Reshaping a minibinder for a bacterial DUF3303 protein

The starting design is a helical minibinder of 70 residues that rests against helices and a strand of its target, a bacterial DUF3303 domain-containing protein.

Target sequence: MKYIVTYEIRSAGRDAAIARFKATGGPTPPGATLLGRWTRADFSGGYALVESDDVTAVLQFALSWNDLIEIGVEPVVEDAALAEVLGRMS

Starting binder: MTKYEKDMAAVSLFNAVRSGDEEYSSANYSVEDFMKLKDVMSEIQNGEANQEKIDEALELIERIVDEAAQ

Binder helix 1 follows the strand, where its N15 and R18 hydrogen-bond to the backbone of target V73 and I71, respectively. Binder F14 in helix 1, M41 in helix 3, and I54 and L58 in helix 4 gather around the target helix bearing L59 and L63. All structures, and all verdicts on how a change affects binding, come from computation rather than measurement.

Round 1. What do I44->V and Q45->E do in binder helix 3?

Result: The modelled interface holds about level, and the starting design remains the current lead. Both original residues only graze the target. V44 now rests on target L63 and E45 forms a salt bridge with target R10, but these contacts bring no clear net gain.

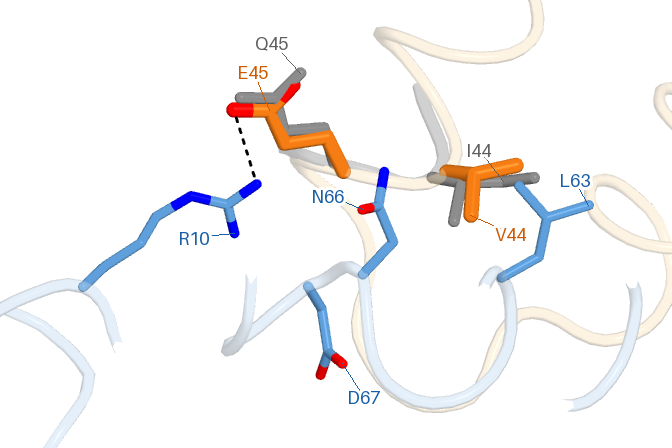
I44->V and Q45->E near target R10, L63, N66 and D67, with old side chains gray, new ones orange and target residues blue. In every panel, a dashed line is a polar contact in that particular model; the text goes by what most predictions agree on, which may be fewer bonds.

Round 2. How does the binder respond to M41->F in helix 3 and L58->H in helix 4?

Result: The modelled interaction gets weaker. F41 lies against target L63, as methionine does. H58 hydrogen-bonds to target T56 but gives up leucine's contact with target L59 and L63, probably a poor trade on a nonpolar patch.

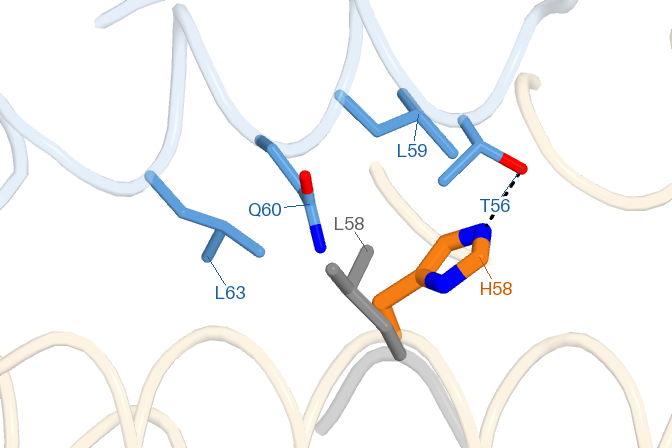
L58->H beside target T56, L59, Q60 and L63.

Round 3. What about L58->Y alone?

Result: The modelled interface deteriorates. Leucine spans target T56, L59, Q60 and L63, whereas tyrosine touches and hydrogen-bonds to T56 only. Broad coverage of this helix appears to be worth more than the polar bond.

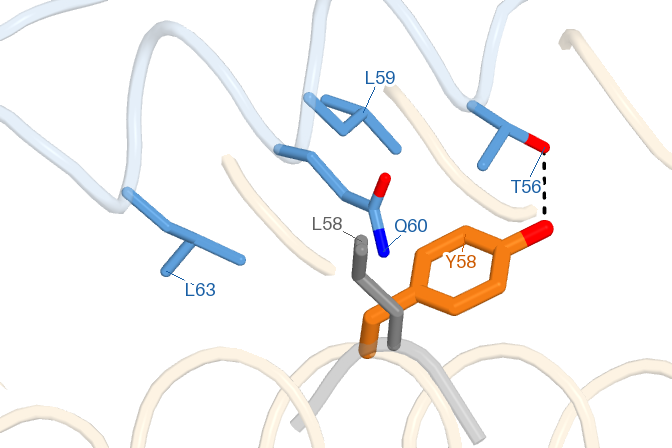
L58->Y with target T56, L59, Q60 and L63.

Round 4. What follows from D7->W in helix 1 and A49->G in the loop before helix 4?

Result: The pair weakens the modelled interaction. W7 extends beyond target V55 to M1 and D53, but binder K3 loses its hydrogen bond to the target D53 backbone. Glycine also gives up alanine's contact with target D67. Either loss could offset the ring's added surface.

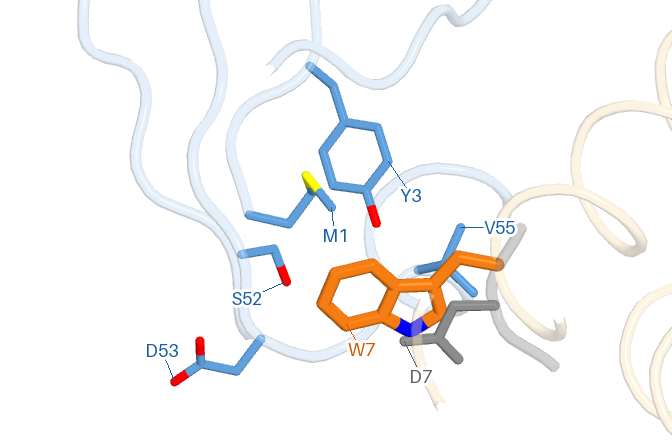
D7->W among target M1, Y3, S52, D53 and V55.

Round 5. What happens with F14->Y in helix 1 and A49->S in the loop?

Result: The modelled interface improves, and both changes enter the current lead. Y14 keeps the ring contacts with target L59, A62, L63 and V73, adding hydrogen bonds to target N66 and the I71 backbone. S49 stays against target D67 and bonds to the backbone of target L63 and S64. Each new hydroxyl finds partners without sacrificing packing, which may explain their joint gain.

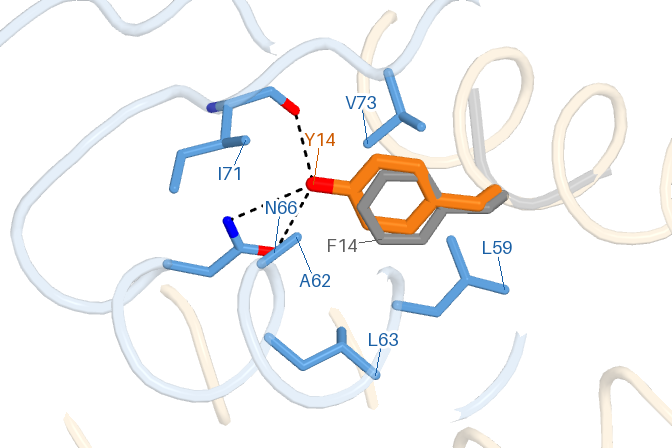
F14->Y among target L59, A62, L63, N66, I71 and V73.

Round 6. What is the effect of D55->N in helix 4?

Result: The modelled interaction is essentially unchanged, so the lead keeps D55. Neither side chain touches the target consistently, suggesting that this charge matters little.

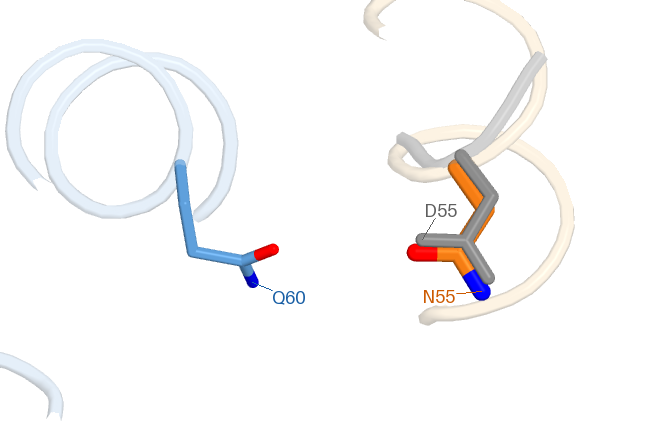
D55->N near target Q60.

Round 7. How do K38->R in helix 3 and A57->I in helix 4 fare?

Result: The modelled interaction gets stronger, and both are carried forward. Isoleucine settles against target L63, which alanine scarcely reaches, and binder M41 and I44 gain contact with target N66, although binder S49 loses its bond to target S64. Position 38 has no lasting contact either way. Extra nonpolar packing is a plausible cause, but the changes are not tested separately.

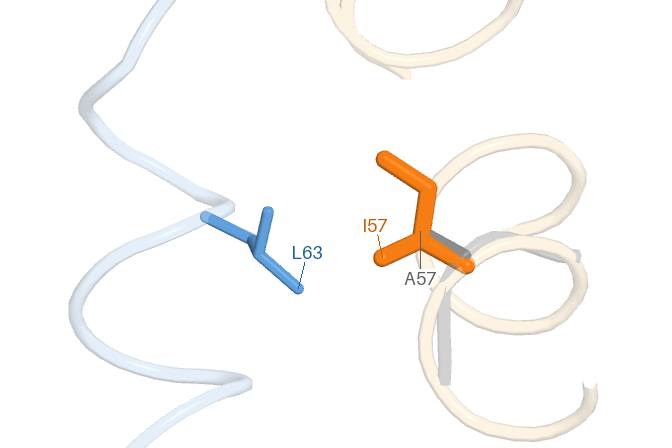
A57->I beside target L63.

Round 8. What comes of D7->Q in helix 1 with I44->R in helix 3?

Result: The modelled interface deteriorates sharply. Q7 bonds to the target D53 backbone while binder K3 lets go of it. R44 leaves target N66 for a salt bridge with target D67 and a bond to the L63 backbone. Meanwhile, binder Y14 loses its bond to target N66, and binder M41 leaves target L63. The new polar links seem to displace more useful contacts.

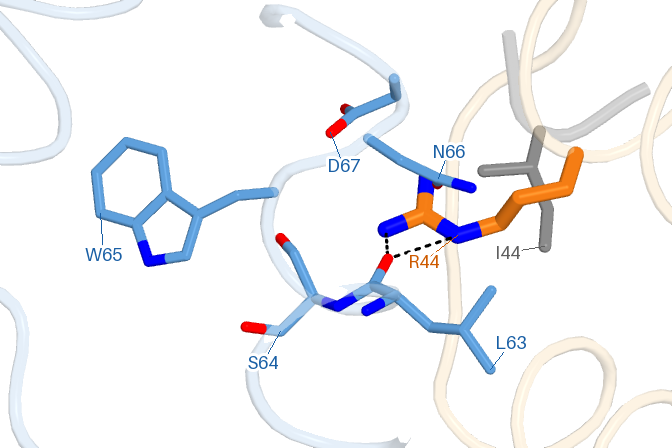
I44->R alongside target L63, S64, W65, N66 and D67.

Round 9. What if V11->Q in helix 1 accompanies S49->Y in the loop?

Result: The modelled interaction gets much weaker. Q11 retains contact with target V73 and P75 and bonds to the V73 backbone, but puts an amide among nonpolar groups. Position 49 moves from target D67 to S64, binder M41 and I44 leave target N66, and binder Q51 loses its bond to target Q60. Burying a polar group, crowding the loop, or both could be responsible.

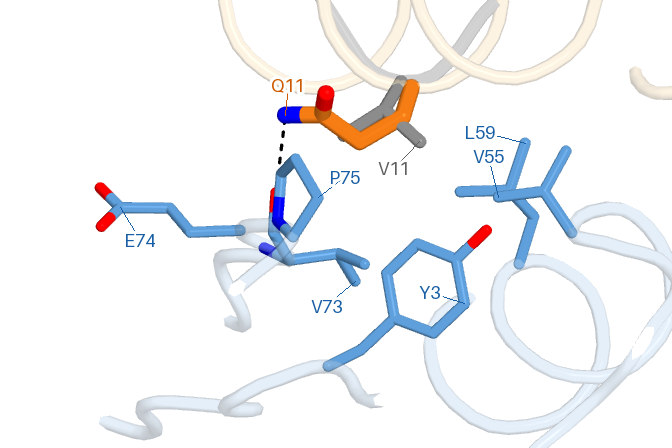
V11->Q near target Y3, V55, L59, V73, E74 and P75.

Round 10. How do Y14->R and R18->K play out in helix 1?

Result: A large deterioration of the modelled interface follows. R14 keeps tyrosine's hydrogen-bond partners but no longer covers target A62, L63 or V73. K18 touches target E70 and I71 without arginine's backbone bond, and binder M41 loses its packing. Hydrogen bonds alone may be a poor substitute for the ring at position 14, though either change could contribute.

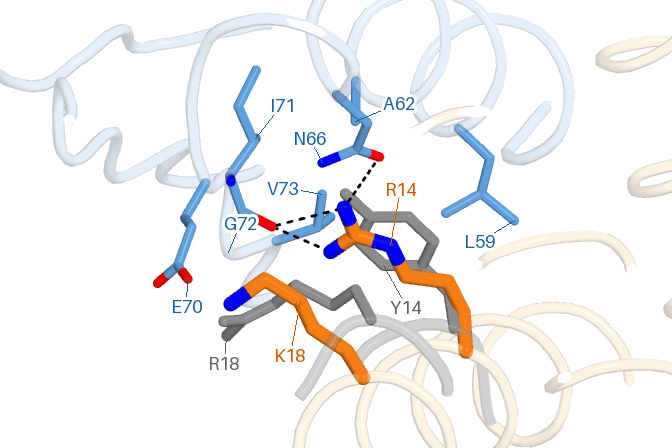
Y14->R and R18->K with target L59, A62, N66 and E70 through V73.

Round 11. What does G47->I in the loop do together with L58->Y?

Result: The modelled interaction weakens greatly. Position 47 only brushes target D67 in either form. Y58 again bonds to target T56, this time keeping L59 but losing Q60 and L63. Binder Y14 also loses target A62 and N66, suggesting a wider disturbance that new hydrogen bonds elsewhere do not repay.

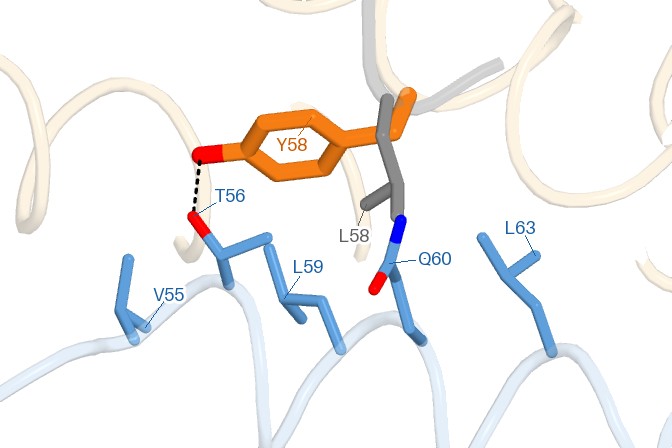
L58->Y facing target V55, T56, L59, Q60 and L63.

Round 12. Where do V11->L in helix 1 and L58->K in helix 4 take the design?

Result: The modelled interface deteriorates. L11 adds contact with target Y3 and V55, but K58 exchanges all of leucine's packing for a hydrogen bond to target Q60. That loss is the likelier cause, given the earlier changes at position 58.

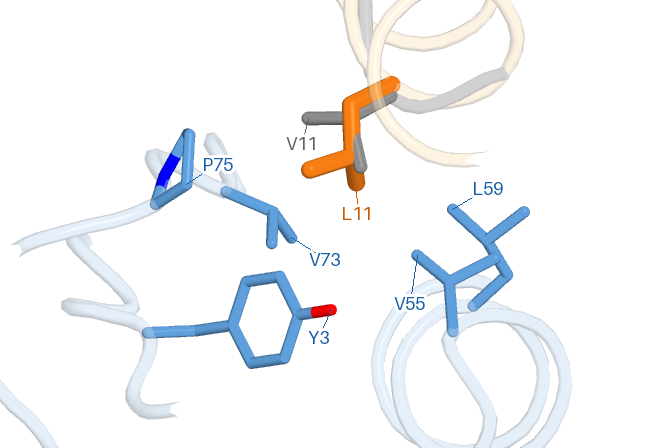
V11->L among target Y3, V55, L59, V73 and P75.

Round 13. What does Q45->R do in helix 3?

Result: It weakens the modelled interaction. Where glutamine makes only glancing contact, arginine forms a salt bridge with target E70 but also approaches the positive target R10. Repulsion may contribute, as may the loss of binder M41's contacts with target L63 and N66.

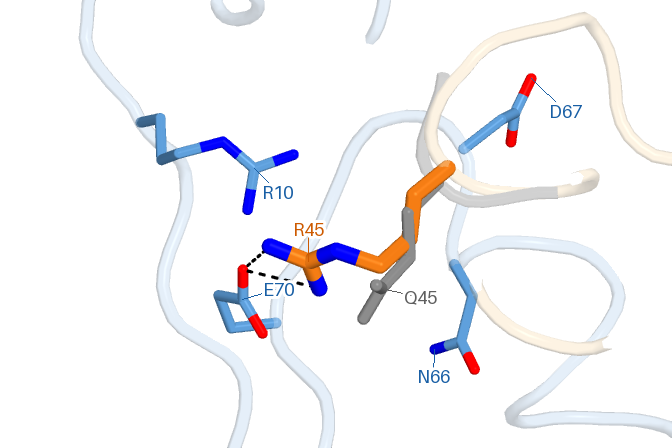
Q45->R near target R10, N66, D67 and E70.

Round 14. How does M8->Y fare in helix 1?

Result: The modelled interaction gets weaker. Both side chains lie against target P75, and the contacts do not explain the difference.

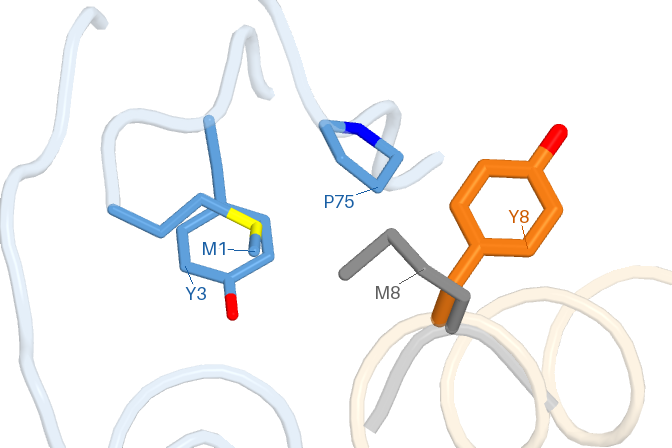
M8->Y beside target M1, Y3 and P75.

Round 15. What happens when Y14->W is paired with S49->G?

Result: The modelled interface deteriorates markedly. Tryptophan lies along target I71, G72 and V73, but loses target L63 and tyrosine's hydrogen bonds. Glycine again leaves target D67 without its loop contact. The larger ring may fit poorly, and the loop may become too flexible.

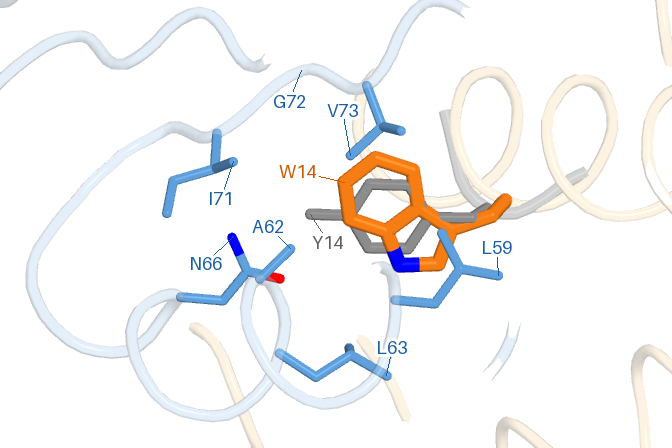
Y14->W among target L59, A62, L63, N66 and I71 through V73.

Round 16. What is the effect of Y4->E near the start of helix 1?

Result: The modelled interface improves, and E4 joins the current lead. Like tyrosine, glutamate rests against target M1. Elsewhere, binder V11 gains target Y3 while binder I54 loses target Q60. Acidic residues often suit the beginning of a helix, but the contacts offer no clear explanation.

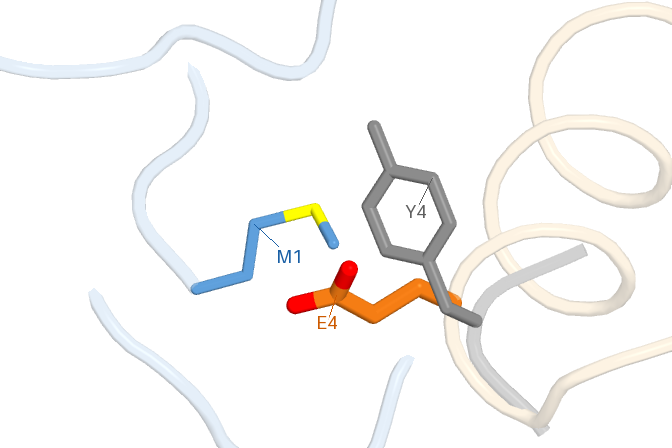
Y4->E next to target M1.

Round 17. What do K3->E and R18->V do at opposite ends of helix 1?

Result: The modelled interaction becomes far weaker. Neither new residue keeps a steady contact, so the backbone bonds to target D53 and I71 disappear. The binder shifts, its V11 leaving target P75 and its L58 leaving target T56 and Q60. One or both original residues probably help hold it in position.

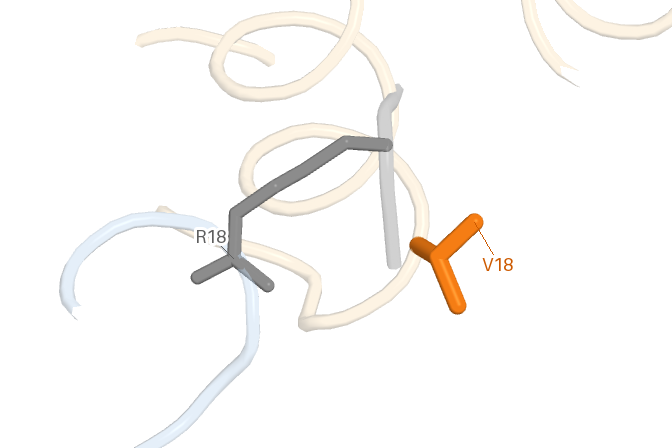
R18->V, with the old binder laid onto the new pose and no target residue near enough to draw.

The best design overall is the lead from round 16, carrying Y4->E, F14->Y, K38->R, A49->S and A57->I. Its modelled interface is greatly improved over the start and is predicted with confidence.

Final binder: MTKEEKDMAAVSLYNAVRSGDEEYSSANYSVEDFMKLRDVMSEIQNGESNQEKIDEILELIERIVDEAAQ

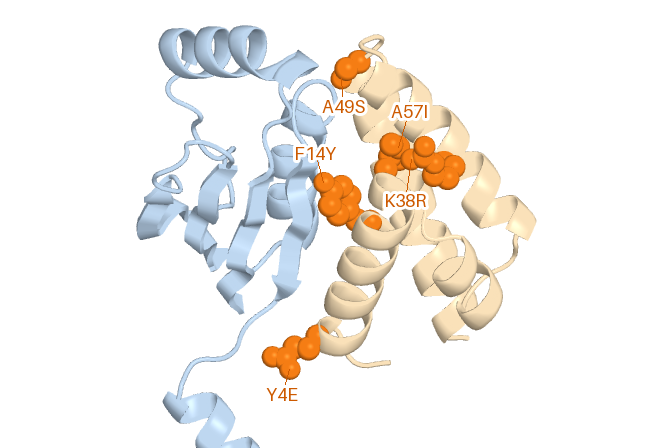
The final complex, with the target pale blue, the binder pale orange and side chains that differ from the start as orange spheres.

The predictions favor nonpolar coverage of target L59 and L63, supplied by binder Y14, M41, I54, I57 and L58. Tyrosine suits position 14, apparently because it combines ring packing with hydrogen bonds to target N66 and I71. At position 58, designs with leucine fare better than those with histidine, tyrosine or lysine.

Around this core, the favored design keeps binder K3, N15 and R18 bonded to the target backbone, with nonpolar M8 and V11 against target P75. It also has I44 against target N66, a small serine at position 49 beside target D67, and glutamate rather than tyrosine at position 4. The predictions discourage arginine at binder position 45 near target R10, tyrosine at position 8 and, less certainly, glycine or a bulky ring at position 49. Above all, they disfavor gaining a hydrogen bond or salt bridge at the expense of existing packing.